# Substitutions in a minibinder against a clostridial hemerythrin-like protein

The target was a hemerythrin-like domain-containing protein from Clostridium.

Target sequence: MIKWDNSYNIGIETIDEQHKYLFKLCRDLEILLETPNAIYKVDDALKIICDFRNYITYHFYYEEMYFSMVRYNYLADHIAEHKEFKKKILDINVSNFYKENYDELQTLINFLYGWIFEHITKKDINLKTLVE

Starting minibinder: MKDIKELLEEVDEFMKENGLVLASDDPNVESVEVIIENGEPTLVAYDENGKVLSKHSELDFSKIMLENPDKFSLGDKDMRRALEIRFKQLKKEQ

Co-folded model of the target and the binder:
């Protein structure tokens, strides 16, 4: 079960709130797929995925601005991660979701959550030392 | 068949139309920096010749978000309220 934990906070309130919201979107997708026999499940899932993509664009902008402001040593690496993720999101072929069962949608949810979880807990956590 | 891809591209096009250039999105960006302008941290993106491609503060970006809630998922009232509070804080610091 996707669940926010306060140990994921890096100490930058604005970024922490953005991370919490991205987790909420992933949890909303997880709940949607756990709901049996939903007739319009695909359309609802696509809306949440679009909300995730739209919000992650703001999140990336904010991180790039903040990391530049504090002269974060790994800024170029972070930008490269952001670029790689946006490329993968843009390559999503939604016609598969309409033509097939929900297995490919579950794979996408696992990808989105896996990426944001690793981004927060493995990469953004390095900013915690700057705040202290 | 291309509905979600088209929707995802809409935000990128909207950002570009409003002069918000992310290094992660635009190969023309050679470098970024933050400057202090009118007391505000302002993100500046440059091309290889040092030409400014984009210059926006958090206040500018927050305003764009609040004026375009459909593009930034601000239908969630908790997120919209948080951004409104942040926007007011930023205006007060001016």
């Amino acid at each position: 079960m996707i669940k926010w934990d306060n140990s994921y906070n890096i100490g930058i309130e604005t970024i922490d709130e953005q991370h919490k919201y991205l987790f909420k979107l992933c949890r909303d997708l997880e709940i949607l797929l756990e709901t049996p026999n939903a007739i319009y499940k695909v359309d609802d899932a696509l809306k949440i995925i679009c909300d995730f993509r739209n919000y992650i664009t703001y999140h990336f902008y904010y991180e790039e601005m903040y990391f530049s402001m504090v002269r974060y040593n790994y800024l170029a690496d972070h930008i490269a991660e952001h670029k790689e993720f946006k490329k993968k999101i843009l390559d999503i072929n939604v016609s598969n979701f309409y033509k097939e069962n929900y297995d490919e949608l579950q794979t996408l949810i696992n990808f989105l959550y896996g990426w944001i979880f690793e981004h927060i807990t493995k990469k953004d956590i390095n900013l915690k030392t700057l705040v202290e | 068949m291309k509905d979600i891809k088209e929707l995802l591209e809409e935000v990128d096009e909207f950002m570009k139309e409003n002069g918000l250039v992310l290094a992660s999105d635009d190969p023309n960006v050679e470098s970024v920096e933050v400057i202090i302008e009118n007391g505000e941290p302002t993100l500046v993106a440059y091309d290889e010749n040092g030409k400014v491609l984009s210059k926006h503060s958090e206040l500018d970006f927050s305003k764009i978000m609040l004026e375009n809630p459909d593009k930034f998922s601000l239908g969630d009232k908790d997120m919209r309220r948080a951004l409104e509070i942040r926007f007011k804080q930023l205006k007060k610091e001016q």

Every structure and binding outcome described here was predicted by computation, not measured.

## 1. Variant S73I

The binder's loop residue S73 lay against target D51 and hydrogen-bonded to its backbone. S73I outperformed the starting design in silico and was carried forward. The isoleucine only grazed D51, but binder E58 gained a hydrogen bond to target Y58, while binder D12 lost its salt bridge to target K86. These mixed changes did not clearly explain the gain.

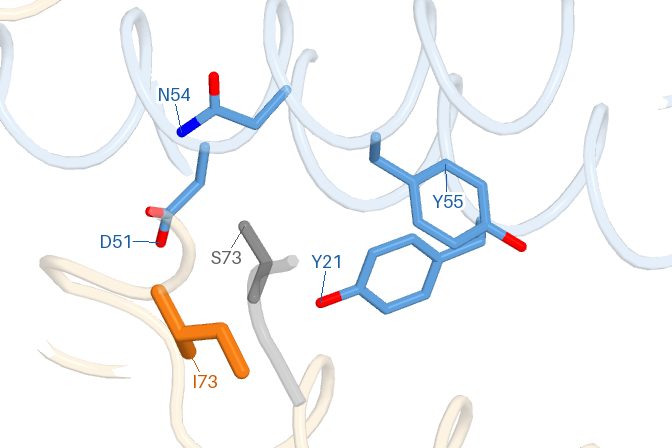
S73I, with the old side chain gray, the new one orange, and target Y21, D51, N54 and Y55 blue. These views use one predicted model apiece and draw its polar contacts as dashes; only those that persist from model to model count as bonds in the text.

## 2. Variant L43R

L43, on the binder's second strand, rested against target Y61, E64 and M65. Predicted binding was weaker with L43R than for the best design so far. The arginine formed a salt bridge with E64 and a hydrogen bond to Y61, but the binder shifted and lost hydrogen bonds elsewhere, which may have outweighed these additions.

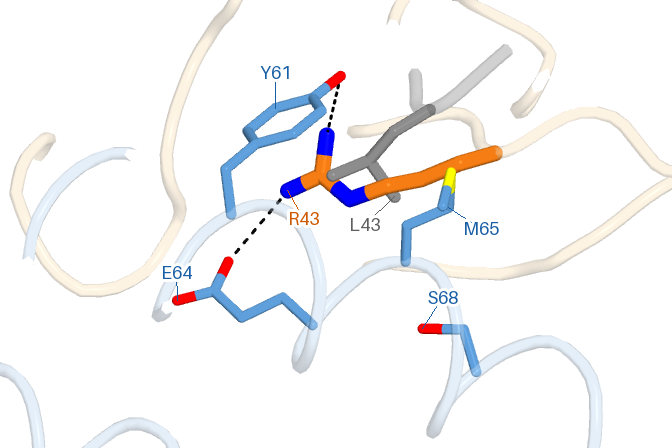
L43R beside target Y61, E64, M65 and S68.

## 3. Variant L74E

The binder's loop residue L74 contacted target K47 and C50, and its backbone hydrogen-bonded to target D51. L74E was predicted to diminish binding greatly. The glutamate kept only marginal contact with D51, probably because a carboxylate replaced nonpolar packing poorly beside an acidic residue.

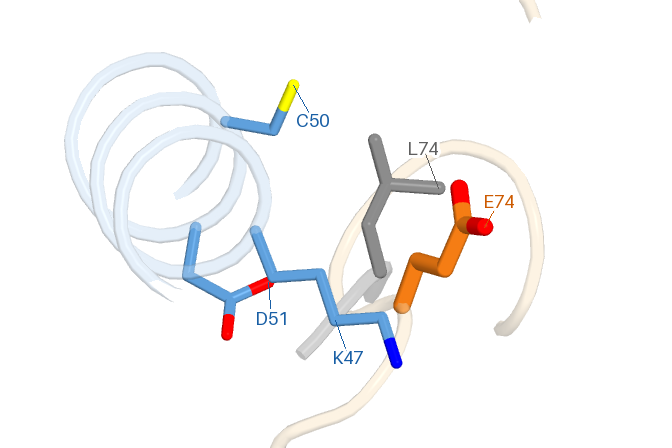
L74E near target K47, C50 and D51.

## 4. Variant F61I

In the binder's second helix, F61 packed against target T57, Y58 and Y61. F61I underperformed markedly in silico, and the binder could not be placed reliably. The smaller, branched isoleucine presumably could not reproduce the ring's broad contact with the tyrosines.

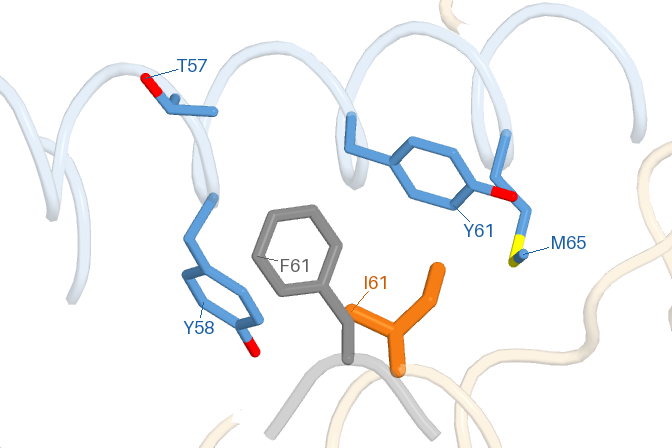
F61I with target T57, Y58, Y61 and M65.

## 5. Variant D12P

In the best design so far, D12 of the binder's first helix formed a salt bridge with target R53. With D12P, predicted binding was much weaker and the bound arrangement uncertain. Loss of the charge pair was a plausible cause, perhaps compounded by proline's tendency to break helices.

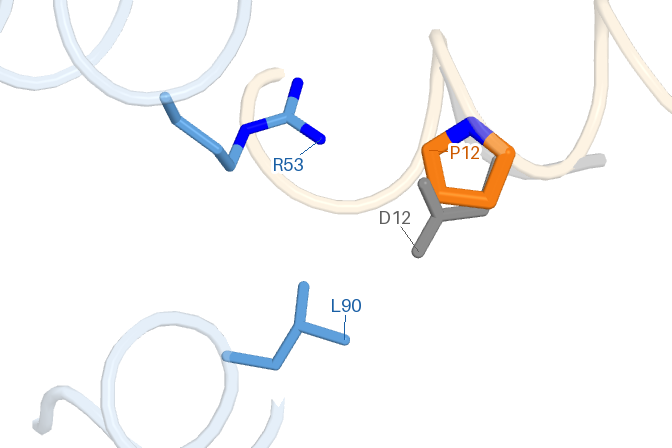
D12P near target R53 and L90.

## 6. Variant V11N

V11, also in the binder's first helix, only brushed target R53 and N54. V11N was predicted to diminish binding sharply and gave no dependable complex. Such light contacts did not explain the loss, although valine may have supported the binder's own fold.

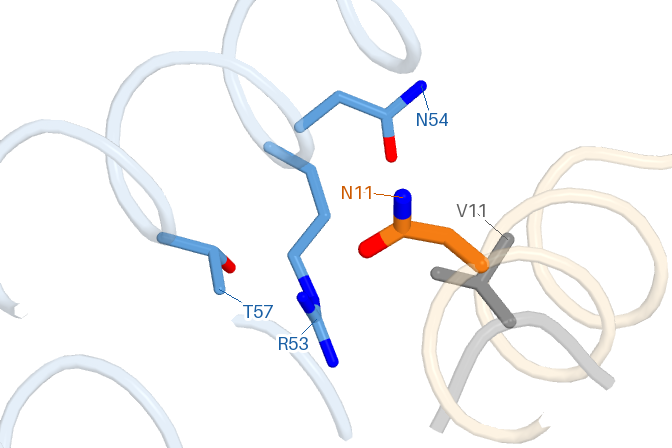
V11N alongside target R53, N54 and T57.

## 7. Variant L22H

From a binder loop, L22 leaned on target Y61. L22H strongly underperformed the best design so far in silico, leaving the binder's position unresolved. The more polar histidine may have been a poor replacement for leucine against the tyrosine ring.

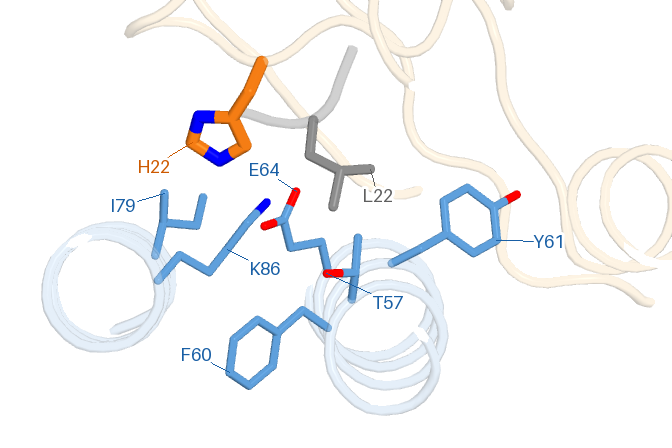
L22H laid onto the earlier design's pose, with target T57, F60, Y61, E64, I79 and K86.

## 8. Variant E58R

E58, in the binder's second helix, contacted target Y58, Y61 and Y62, hydrogen-bonding to Y58 through its side chain and to Y61 through its backbone. Predicted binding was far weaker with E58R, and no trustworthy placement emerged. The longer, positive arginine probably could not take over glutamate's role as a hydrogen-bond acceptor.

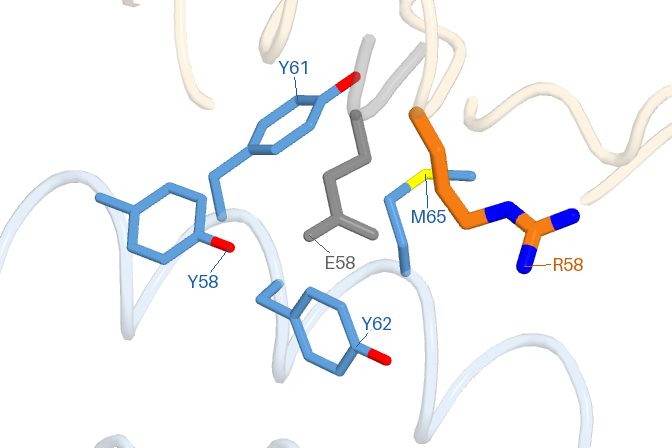
E58R among target Y58, Y61, Y62 and M65.

## 9. Variant E58F

The substitution E58F put an aromatic ring where the same binder glutamate had met the target's tyrosines. It underperformed severely in silico, with no well-defined binding mode. Phenylalanine can pack against tyrosine but lacks a polar side-chain group, which suggested that packing alone was insufficient here.

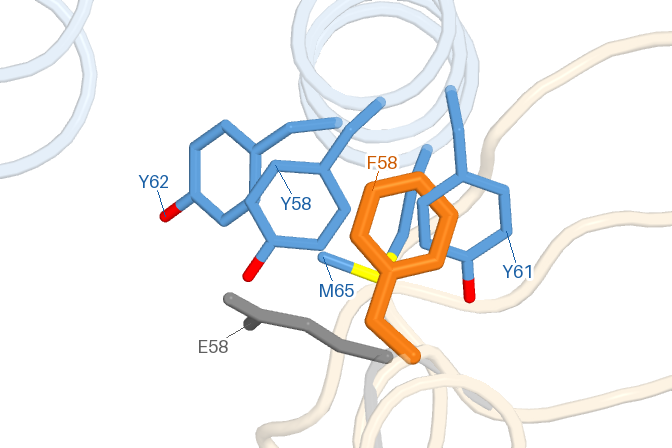
E58F superimposed on the earlier design's pose, with target Y58, Y61, Y62 and M65.

## 10. Variant M65H

The binder's M65, further along the second helix, lay against target N54 and Y58. M65H was predicted to diminish binding substantially. The modelled complex was unreliable, but a rigid, polar ring may have fitted this surface less well than flexible methionine.

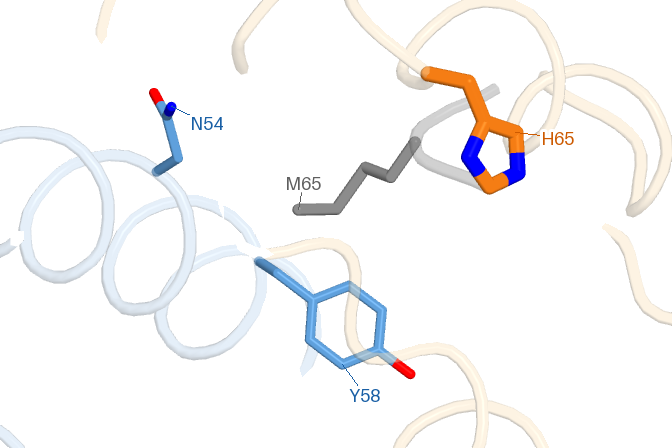
M65H overlaid on the earlier design's pose, beside target N54 and Y58.

## 11. Variant H56V

On the binder's third strand, H56 touched target Y61 and hydrogen-bonded to it through the backbone. H56V made predicted binding much weaker and left the binder's orientation in doubt. Because valine retains the same backbone groups, altered side-chain packing or local conformation seemed the likelier cause.

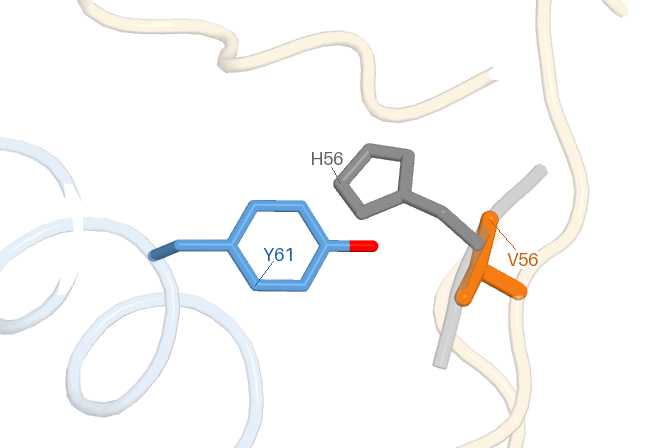
H56V next to target Y61.

## 12. Variant M15F

M15, in the binder's first helix, rested on target T57. In silico, M15F underperformed by a wide margin and yielded no credible docking. Both residues are hydrophobic, so the ring's bulk and rigidity were probably responsible.

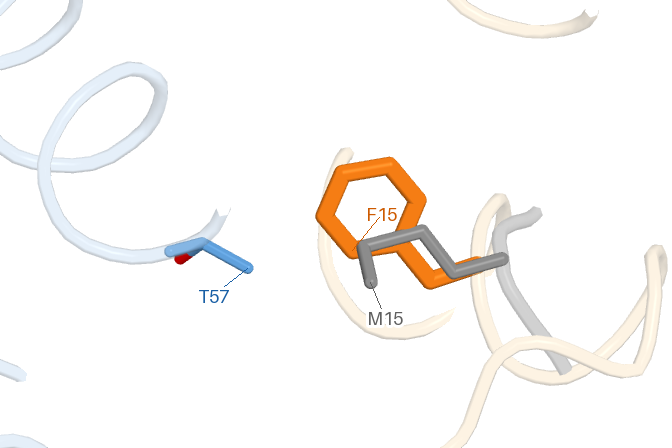
M15F beside target T57.

## 13. Variant S62L

S62, in the binder's second helix, made only glancing contact with target Y58. S62L was predicted to boost binding greatly and joined S73I in the best design so far. The leucine packed against Y58, and binder I4, A82 and L83 gained contacts with target I92, Y21 and Y55, respectively. A larger nonpolar side chain likely covered more of the tyrosine and may have helped seat the third helix.

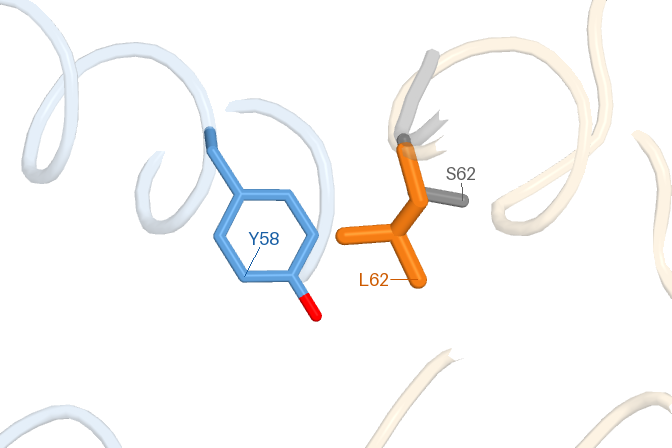
S62L with target Y58.

## 14. Variant K71R

The binder's loop residue K71 hydrogen-bonded through its backbone to target N54. K71R left predicted binding essentially unchanged and was not kept. Arginine preserved both that bond and the positive charge, which probably explained the tolerance.

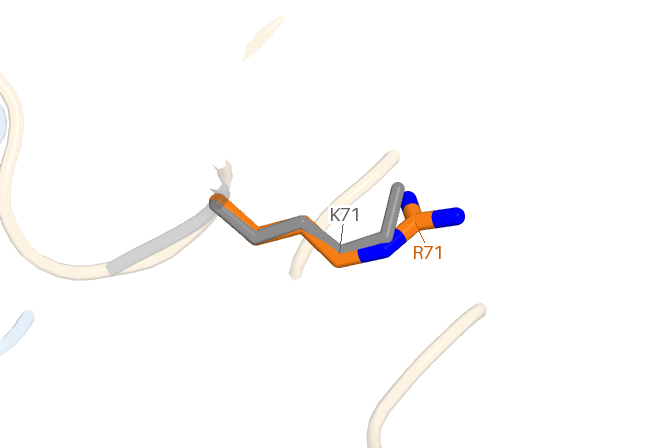
K71R, with no target residue near enough to be drawn.

## 15. Variant E58A

With S62L in place, binder E58 still hydrogen-bonded to target Y58 and Y61 and packed against target Y58 and Y62. E58A heavily underperformed the best design so far in silico, and its placement was uncertain. Since a small residue fared poorly, as the large ones had, the missing glutamate interactions seemed a better explanation than crowding.

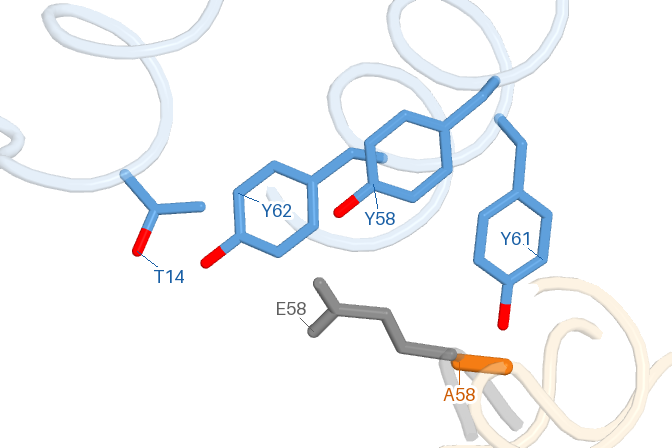
E58A laid onto the earlier design's pose, with target T14, Y58, Y61 and Y62.

## 16. Variant D12L

The substitution D12L replaced the binder aspartate paired with target R53 by a nonpolar, helix-favoring residue. Predicted binding was far weaker, with no convincing bound structure. Together with D12P, this pointed to the lost salt bridge rather than helix disruption alone.

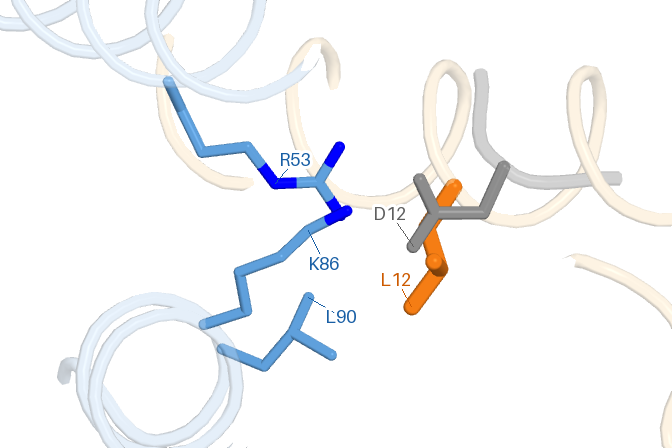
D12L overlaid on the earlier design's pose, near target R53, K86 and L90.

## The best design and what the predictions favored

The best design overall was S73I/S62L, which far outperformed the starting design in silico and had a confidently predicted interface.

Final sequence: MKDIKELLEEVDEFMKENGLVLASDDPNVESVEVIIENGEPTLVAYDENGKVLSKHSELDFLKIMLENPDKFILGDKDMRRALEIRFKQLKKEQ

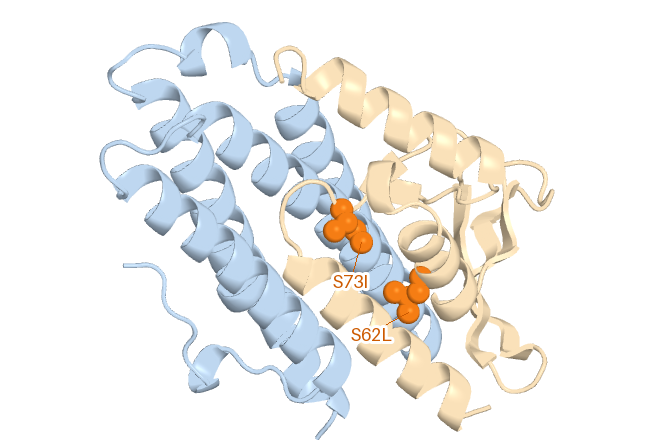
The whole final complex, with the target pale blue, the binder pale orange and the S73I/S62L side chains as orange spheres.

The predictions favored a binder that covered target T57, Y58 and Y61 with well-fitted nonpolar side chains: phenylalanine at binder position 61, leucine at 22, 43 and 62, and methionine at 15 and 65. They also favored leucine at binder position 74, against target K47 and C50. Acidic side chains were preferred at binder positions 58, hydrogen-bonded to target Y58, and 12, paired with target R53. Binder V11, H56 and I73 were preferred to the alternatives tried, for less evident reasons, while position 71 accepted lysine or arginine.

The predictions argued against putting charged or polar residues at the nonpolar contacts, replacing either of those acidic residues, or exchanging the binder's M15 or F61 for a hydrophobic residue of very different shape. Added nonpolar bulk was favored where it replaced a small serine, most clearly beside target Y58.